Biochemist: The target is a lipocalin-like domain-containing protein from Capnocytophaga.

Target sequence: MKKVLLLLMGLIALGCSKKEEDKIVPKDIEVSWTYIENEGEHNEKYVNLAFSYDEYILTIIDKLWSKTRVEKGNYSYDYPNLLMTSKDGSLSIKGSINEKKDRLTLYKFKTIYFIPKTENIVLRHRWNE

Starting minibinder: SEEEDKEIDELIEELLELLDDQPVEARKFLVSLISLLYLFKSSKNPESKKRIARRIIREIRRFRKRVSDPRLARVLRRVVSFLARALRQ

Co-folded model of the target and the binder:
């Protein structure tokens, strides 16, 4: 009797932990996403976005000034919609993922460190694309 | 730990120094790798850190066959070694 209850509680605990191991973070976004501005030029700039199951990290690299800026926070994702909110409250960004899941758009993206040439930026994953 | 943070900061700095010398494919990979290393460093959840570490090692294994610069190859091996030690904790 008690051994069966312990086994059941163990199985329930494994099932209850599925939230942290479950694909709350869809495979759609588990890769790294990159936008490159002025590719191949002296003032080449990068915006990279990466996700864990509960956090994003946004890395901005400016080659001309040898500056790297890192912004992190929490996100929510419900295809196609992405919402990112920095931990210090300085950044709140909406984004979306396209049907092919090879492009991620950040809307009205700008920071005090980087103002892109366009209002929206399109990030790509996979290094040969 | 303070020593772990110092080692990962040194690795990130070395990757940043190599960035300008690399072809486009490698630059895209390095930017992605640097971001993932920052994500690893800032993560406080041990299970999350381990998942990030395994992800980085997997991505390095995929990319290393395209690495022709021996300086980059050496730094990538040191990143893998660092993360492998972190996975044992």
């Amino acid at each position: 009797m008690k051994k069966v209850l312990l086994l059941l509680m163990g199985l329930i605990a494994l099932g209850c932990s599925k939230k942290e191991e479950d694909k709350i973070v869809p495979k759609d976004i588990e890769v790294s996403w990159t936008y490159i501005e002025n590719e191949g030029e002296h003032n080449e700039k990068y915006v990279n976005l990466a996700f864990s199951y509960d956090e994003y990290i946004l890395t901005i690299i400016d080659k001309l000034w040898s500056k790297t800026r890192v912004e992190k926070g929490n996100y929510s994702y419900d295809y196609p919609n992405l919402l990112m909110t920095s931990k210090d409250g300085s950044l709140s960004i909406k984004g979306s993922i396209n049907e092919k899941k090879d492009r991620l758009t950040l809307y009205k993206f700008k920071t005090i460190y980087f103002i892109p040439k366009t209002e929206n930026i399109v990030l790509r994953h996979r290094w040969n694309e | 730990s303070e020593e772990e943070d110092k080692e990962i900061d040194e690795l990130i700095e070395e990757l940043l120094e190599l960035l300008d010398d690399q072809p486009v494919e490698a630059r895209k990979f390095l930017v992605s790798l640097i971001s993932l290393l920052y994500l690893f460093k800032s993560s406080k959840n041990p299970e999350s850190k381990k998942r990030i570490a395994r992800r980085i090692i997997r991505e390095i294994r995929r990319f290393r066959k395209r690495v022709s610069d021996p300086r980059l190859a050496r730094v990538l091996r040191r990143v893998v070694s660092f993360l492998a030690r972190a996975l044992r904790q």

All structures and binding changes here are computed predictions, not laboratory measurements.

Consider Arg55→Tyr in the binder's third helix, where the arginine hydrogen-bonds to the backbone of target Glu30. Does it raise, lower or preserve binding?

Structural biologist: It raises predicted binding. The tyrosine rests against target Val31, so a nonpolar contact may be worth more here than the hydrogen bond. This variant becomes the parent, the design we build on.

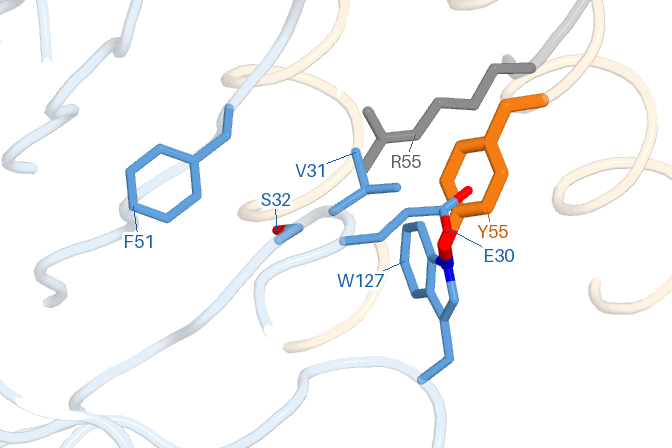
Arg55→Tyr near target Glu30 and Val31, with the old side chain gray, the new one orange and target residues blue. The close-ups each come from a single predicted structure, whose polar contacts are dashed; the text follows the consensus of the predictions, so the two can differ.

Biochemist: Binder Leu19, in the first helix, touches target Ile61, and Tyr55 meets target Val31. Does Leu19→Ile with Tyr55→Leu bind more tightly than the parent?

Structural biologist: No, predicted binding is essentially unchanged, so the parent stays. Ile19 only grazes target Ile61, while Leu55 contacts target Val31 and Trp127. A loss and a gain might cancel.

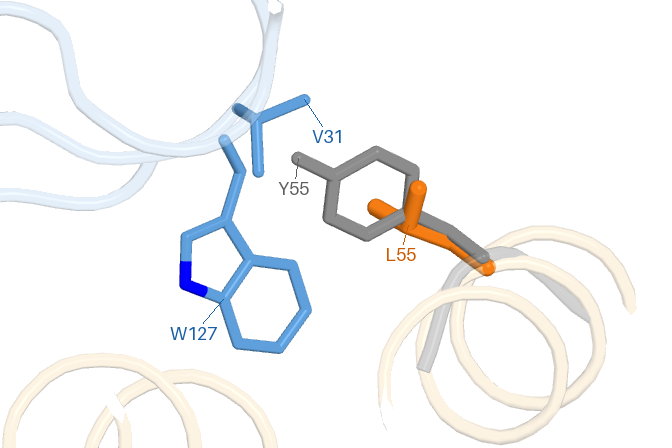
Tyr55→Leu beside target Val31 and Trp127.

Biochemist: Binder Arg51, in the third helix, has no steady target contact. Is Arg51→Lys worth synthesizing for tighter binding?

Structural biologist: Likely so: predicted binding improves greatly, making this the new parent. The lysine merely brushes target Lys23 and Ile24, but binder Ile52 and Tyr55 now settle against that isoleucine. Perhaps the slimmer side chain lets the target loop approach.

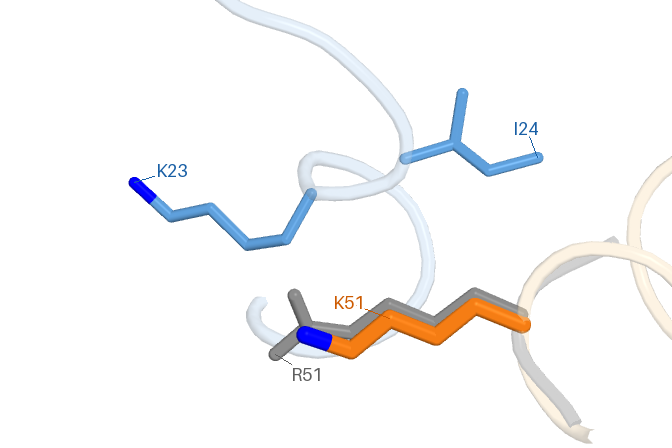
Arg51→Lys near target Lys23 and Ile24, with the previous binder overlaid on the new pose.

Biochemist: What does Ser81→Ala do? That serine, in the binder's fourth helix, has no lasting contact with the target either.

Structural biologist: It preserves predicted binding, and we keep the parent. The alanine is also away from the interface, which probably explains it.

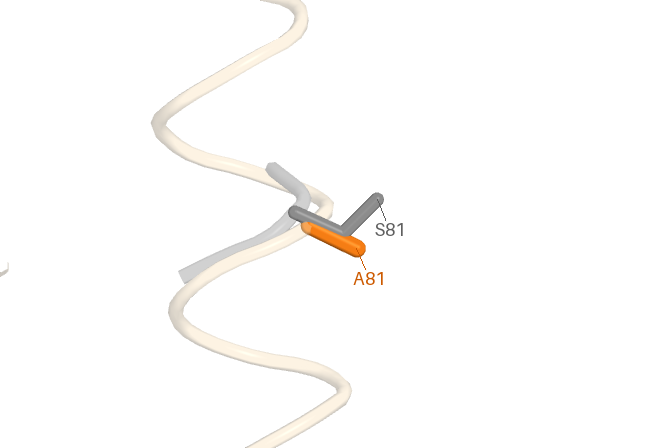
Ser81→Ala, with no target residue near enough to draw.

Biochemist: Binder Glu25, in the second helix, skims target Trp127 and Asn128. Does Glu25→Phe bind more tightly?

Structural biologist: No, the prediction hardly moves, and the swap is dropped. The ring only skims target Trp127 too, apparently burying too little surface to help.

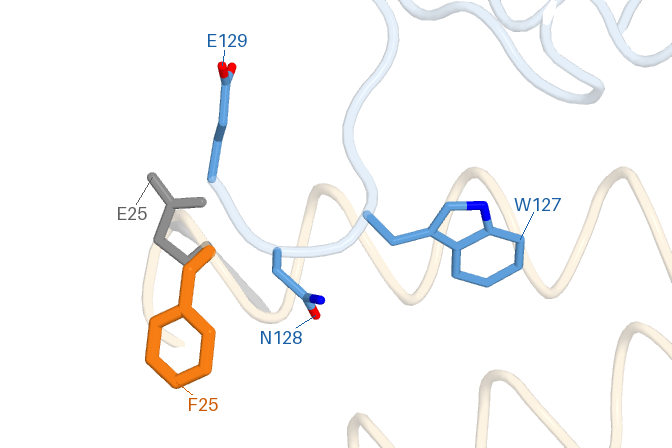
Glu25→Phe near target Trp127 and Asn128.

Biochemist: Binder Arg27 forms a salt bridge with target Glu44 and a hydrogen bond to Tyr46, though it lies near the target's positive Lys63. Is Arg27→Asn worth making?

Structural biologist: No, it is predicted to bind worse. Asparagine keeps the bond to target Tyr46 but is short and neutral. Losing the salt bridge seems to outweigh any relief from repulsion.

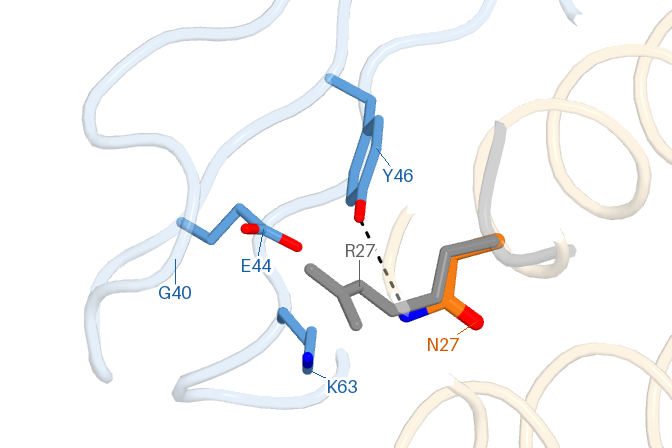
Arg27→Asn among target Glu44, Tyr46 and Lys63.

Biochemist: Take Leu19→Val with Phe29→Pro. In the parent, the leucine lightly touches target Tyr46 and Ile61, and the phenylalanine leans on target Trp127. Which way does binding go?

Structural biologist: Sharply down in the prediction, and the binder shifts. Val19 loses steady contact, and Pro29 scarcely reaches target Trp127. Proline removes an aromatic contact and may distort the second helix, but either swap could contribute.

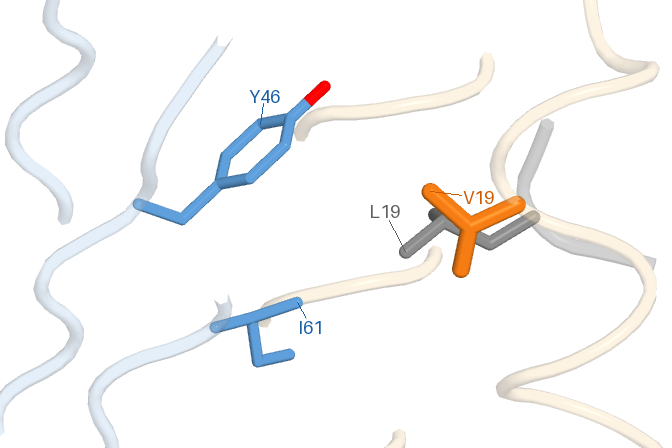
Leu19→Val near target Tyr46 and Ile61.

Biochemist: Does Arg27→Met with Val31→Ile tighten binding? The arginine pairs with target Glu44, and the binder's valine sits against target Tyr46 and Ile61.

Structural biologist: No, predicted binding is far weaker. Both new residues contact target Tyr46, and Ile31 trades target Ile61 for Asn48. The missing salt bridge is again a suspect, though the larger isoleucine may share the blame.

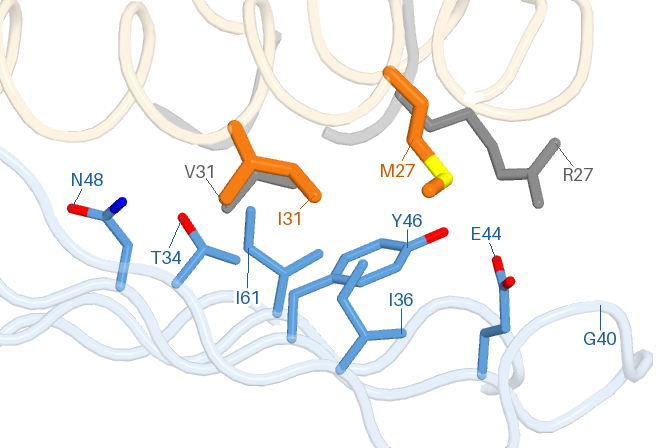
Arg27→Met and Val31→Ile near target Glu44, Tyr46, Asn48 and Ile61.

Biochemist: Binder Val24 touches target Glu39, while binder Lys28 forms a salt bridge with it and lies along target Ile36 and Trp127. Should I make Val24→Ala with Lys28→Gly?

Structural biologist: No, expected binding is weaker. Ala24 hardly reaches target Glu39, and Gly28 only brushes target Thr34 and Trp127. Lost packing and lost charge pairing are plausible causes, but the swaps can't be separated.

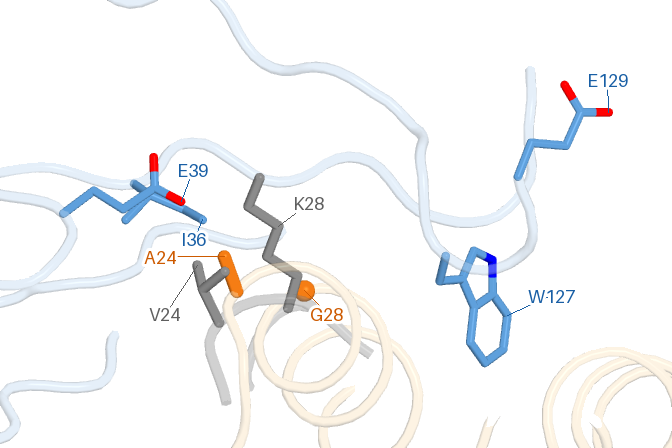
Val24→Ala and Lys28→Gly near target Ile36, Glu39 and Trp127.

Biochemist: Consider Ser43→Met, in a binder loop where the serine grazes target Glu55. Does binding rise, fall or hold?

Structural biologist: It holds in the prediction, so the parent stands. Methionine reaches target Ser52, but binder Leu39 loses target Phe51, possibly an even exchange.

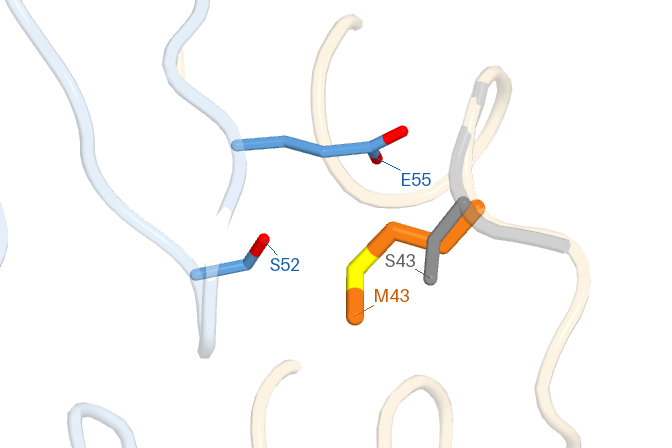
Ser43→Met near target Ser52 and Glu55.

Biochemist: Does Val24→Thr, at the binder position touching target Glu39, bind more tightly?

Structural biologist: No, computed binding is about the same, and we keep valine. Threonine has a similar branched shape and retains the contact, so its hydroxyl seems to add little.

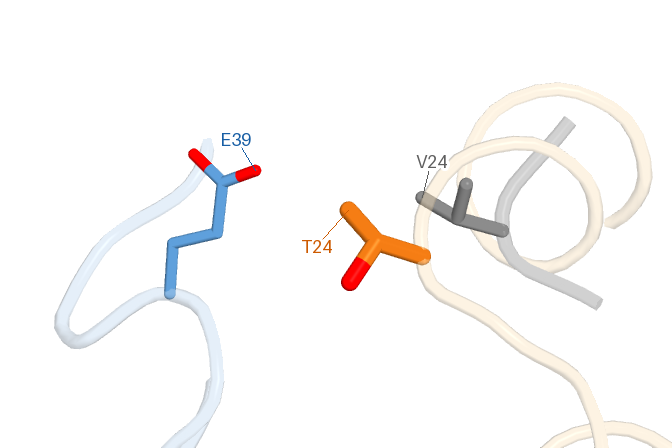
Val24→Thr beside target Glu39.

Biochemist: Back at the binder serine that grazes target Glu55, is Ser43→Tyr worth synthesizing?

Structural biologist: No, it is predicted to bind much worse. The binder takes a different pose, with the tyrosine hydrogen-bonded to target Glu30. A rigid ring may not fit where flexible methionine does.

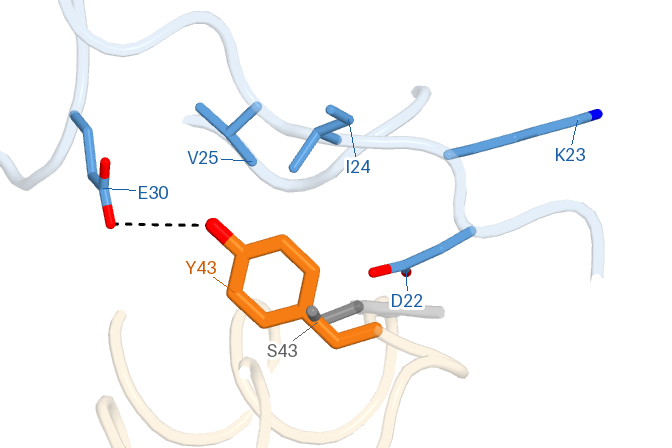
Ser43→Tyr near target Ile24 and Glu30, with the parent overlaid on the new pose.

Biochemist: Consider Lys28→Glu with Arg64→Pro. The lysine pairs with target Glu39, while the arginine, in the binder's third helix, has no steady target contact. What happens?

Structural biologist: Predicted binding falls steeply. Glu28 finds a salt bridge with target Arg126 but sits near the like charge of target Glu39. Pro64 stays off the target and could disrupt its own helix, so this variant alone can't assign the cause.

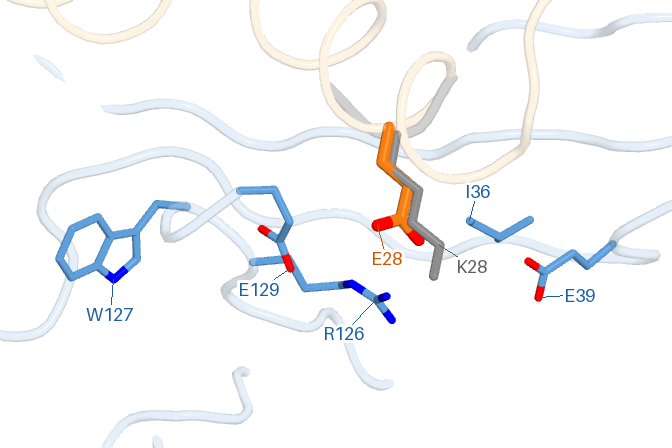
Lys28→Glu near target Ile36, Glu39 and Arg126.

Biochemist: Does Leu19→Arg bind more tightly, given the binder leucine's light contact with target Tyr46 and Ile61?

Structural biologist: No, modelled binding is weaker. Arginine does lie against target Ile61, but its charge probably suits this nonpolar patch poorly.

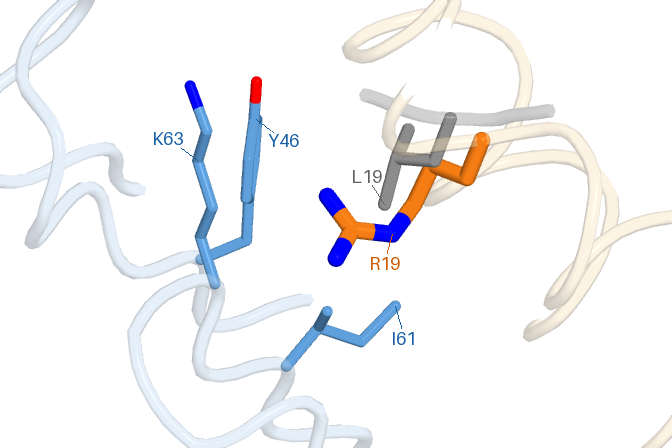
Leu19→Arg near target Tyr46, Ile61 and Lys63.

Biochemist: Binder Glu59, in the third helix, forms a salt bridge with target Arg126. Is Glu59→Trp worth making?

Structural biologist: No, the prediction is far worse and yields no reliable arrangement of the complex. New contacts therefore can't be read, though lost charge pairing and added bulk are both plausible causes.

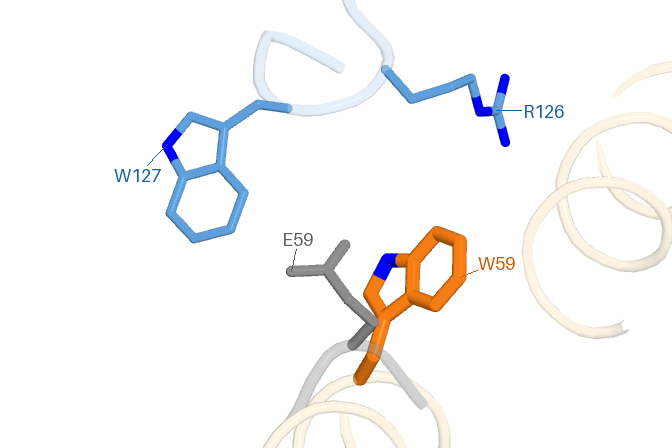
Glu59→Trp near target Arg126 and Trp127.

Biochemist: And Arg27→Tyr, replacing the binder's partner for target Glu44 and Tyr46? Does it raise, lower or preserve binding?

Structural biologist: It greatly lowers predicted binding, leaving no trustworthy pose. Like asparagine and methionine, tyrosine lacks a positive charge for target Glu44, and its ring may also crowd the site.

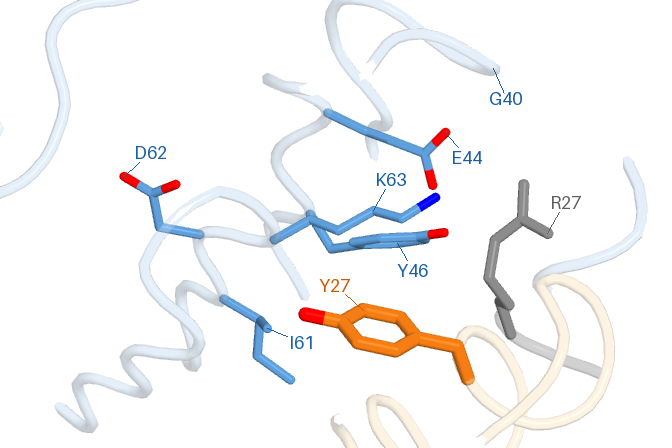
Arg27→Tyr near target Glu44, Tyr46 and Lys63.

Biochemist: Does Lys28→Glu alone bind more tightly? The lysine contacts target Ile36, Glu39 and Trp127.

Structural biologist: No, predicted binding is far weaker, even without the proline. Glu28 again pairs with target Arg126 while facing Glu39, and binder Ile52 and Tyr55 lose target Ile24. The new salt bridge apparently can't offset the repulsion and lost packing.

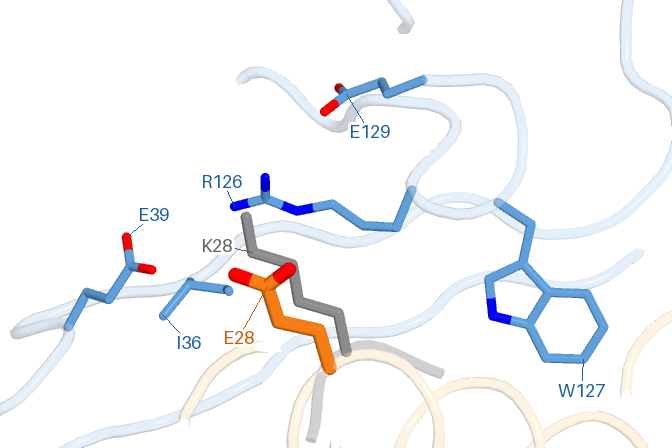
Lys28→Glu among target Glu39, Arg126 and Trp127.

Biochemist: Binder Asp20 forms a salt bridge with target Lys63, and binder Ser35 hydrogen-bonds to target Asn48 and Thr59. Is Asp20→Ala with Ser35→Gly worth synthesizing?

Structural biologist: Yes, predicted binding improves, and both swaps are kept. Ala20 still touches target Lys63, and Gly35 lightly meets target Asn48, Ala50, Ile57 and Thr59. Binder Leu16 gains contact with target Thr68, and binder Tyr38 hydrogen-bonds to it, although Arg27 loses its bond to target Tyr46. Smaller side chains may let the helices sit closer, but neither swap can be credited alone.

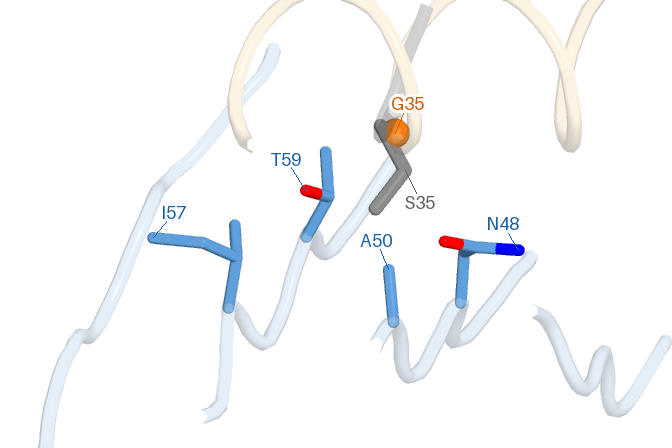
Ser35→Gly facing target Asn48, Ala50, Ile57 and Thr59.

Biochemist: Which design is best overall?

Structural biologist: That last variant, carrying Asp20→Ala, Ser35→Gly, Arg51→Lys and Arg55→Tyr. Its interface is confidently modelled, and it is predicted to bind far better than the start.

Final sequence: SEEEDKEIDELIEELLELLADQPVEARKFLVSLIGLLYLFKSSKNPESKKKIARYIIREIRRFRKRVSDPRLARVLRRVVSFLARALRQ

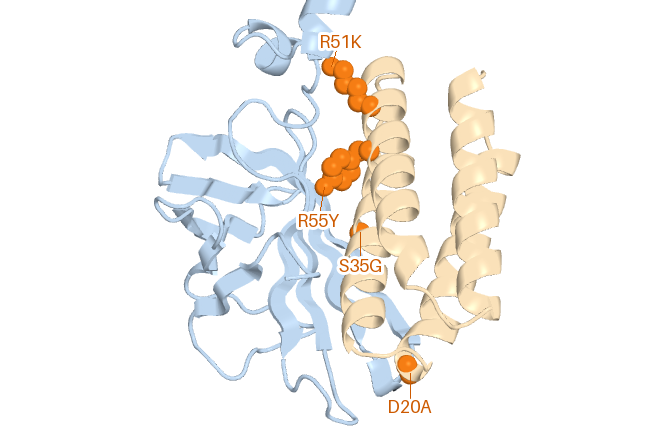
The final complex, with the target pale blue, the binder pale orange and side chains that differ from the start as orange spheres.

Biochemist: So what does this target want from a binder?

Structural biologist: The predictions favor a second helix laid across the target's strands, with positive Arg27 and Lys28 pairing with target Glu44 and Glu39. Nonpolar and aromatic side chains carry much of the rest: binder Phe29 and Phe63 on target Trp127, binder Val31 on target Tyr46 and Ile61, Tyr38 on target Thr68 and Val70, and Leu39 on target Ala50 and Ile57.

They also favor lysine over arginine at binder position 51, with Ile52 and Tyr55 against target Ile24, and small residues at 20 and 35, at least as a pair. They argue against removing the charge at 27, reversing it at 28, or placing arginine at 19, tyrosine at 43 or tryptophan at 59. Helical prolines also look risky, though they appear only alongside other swaps.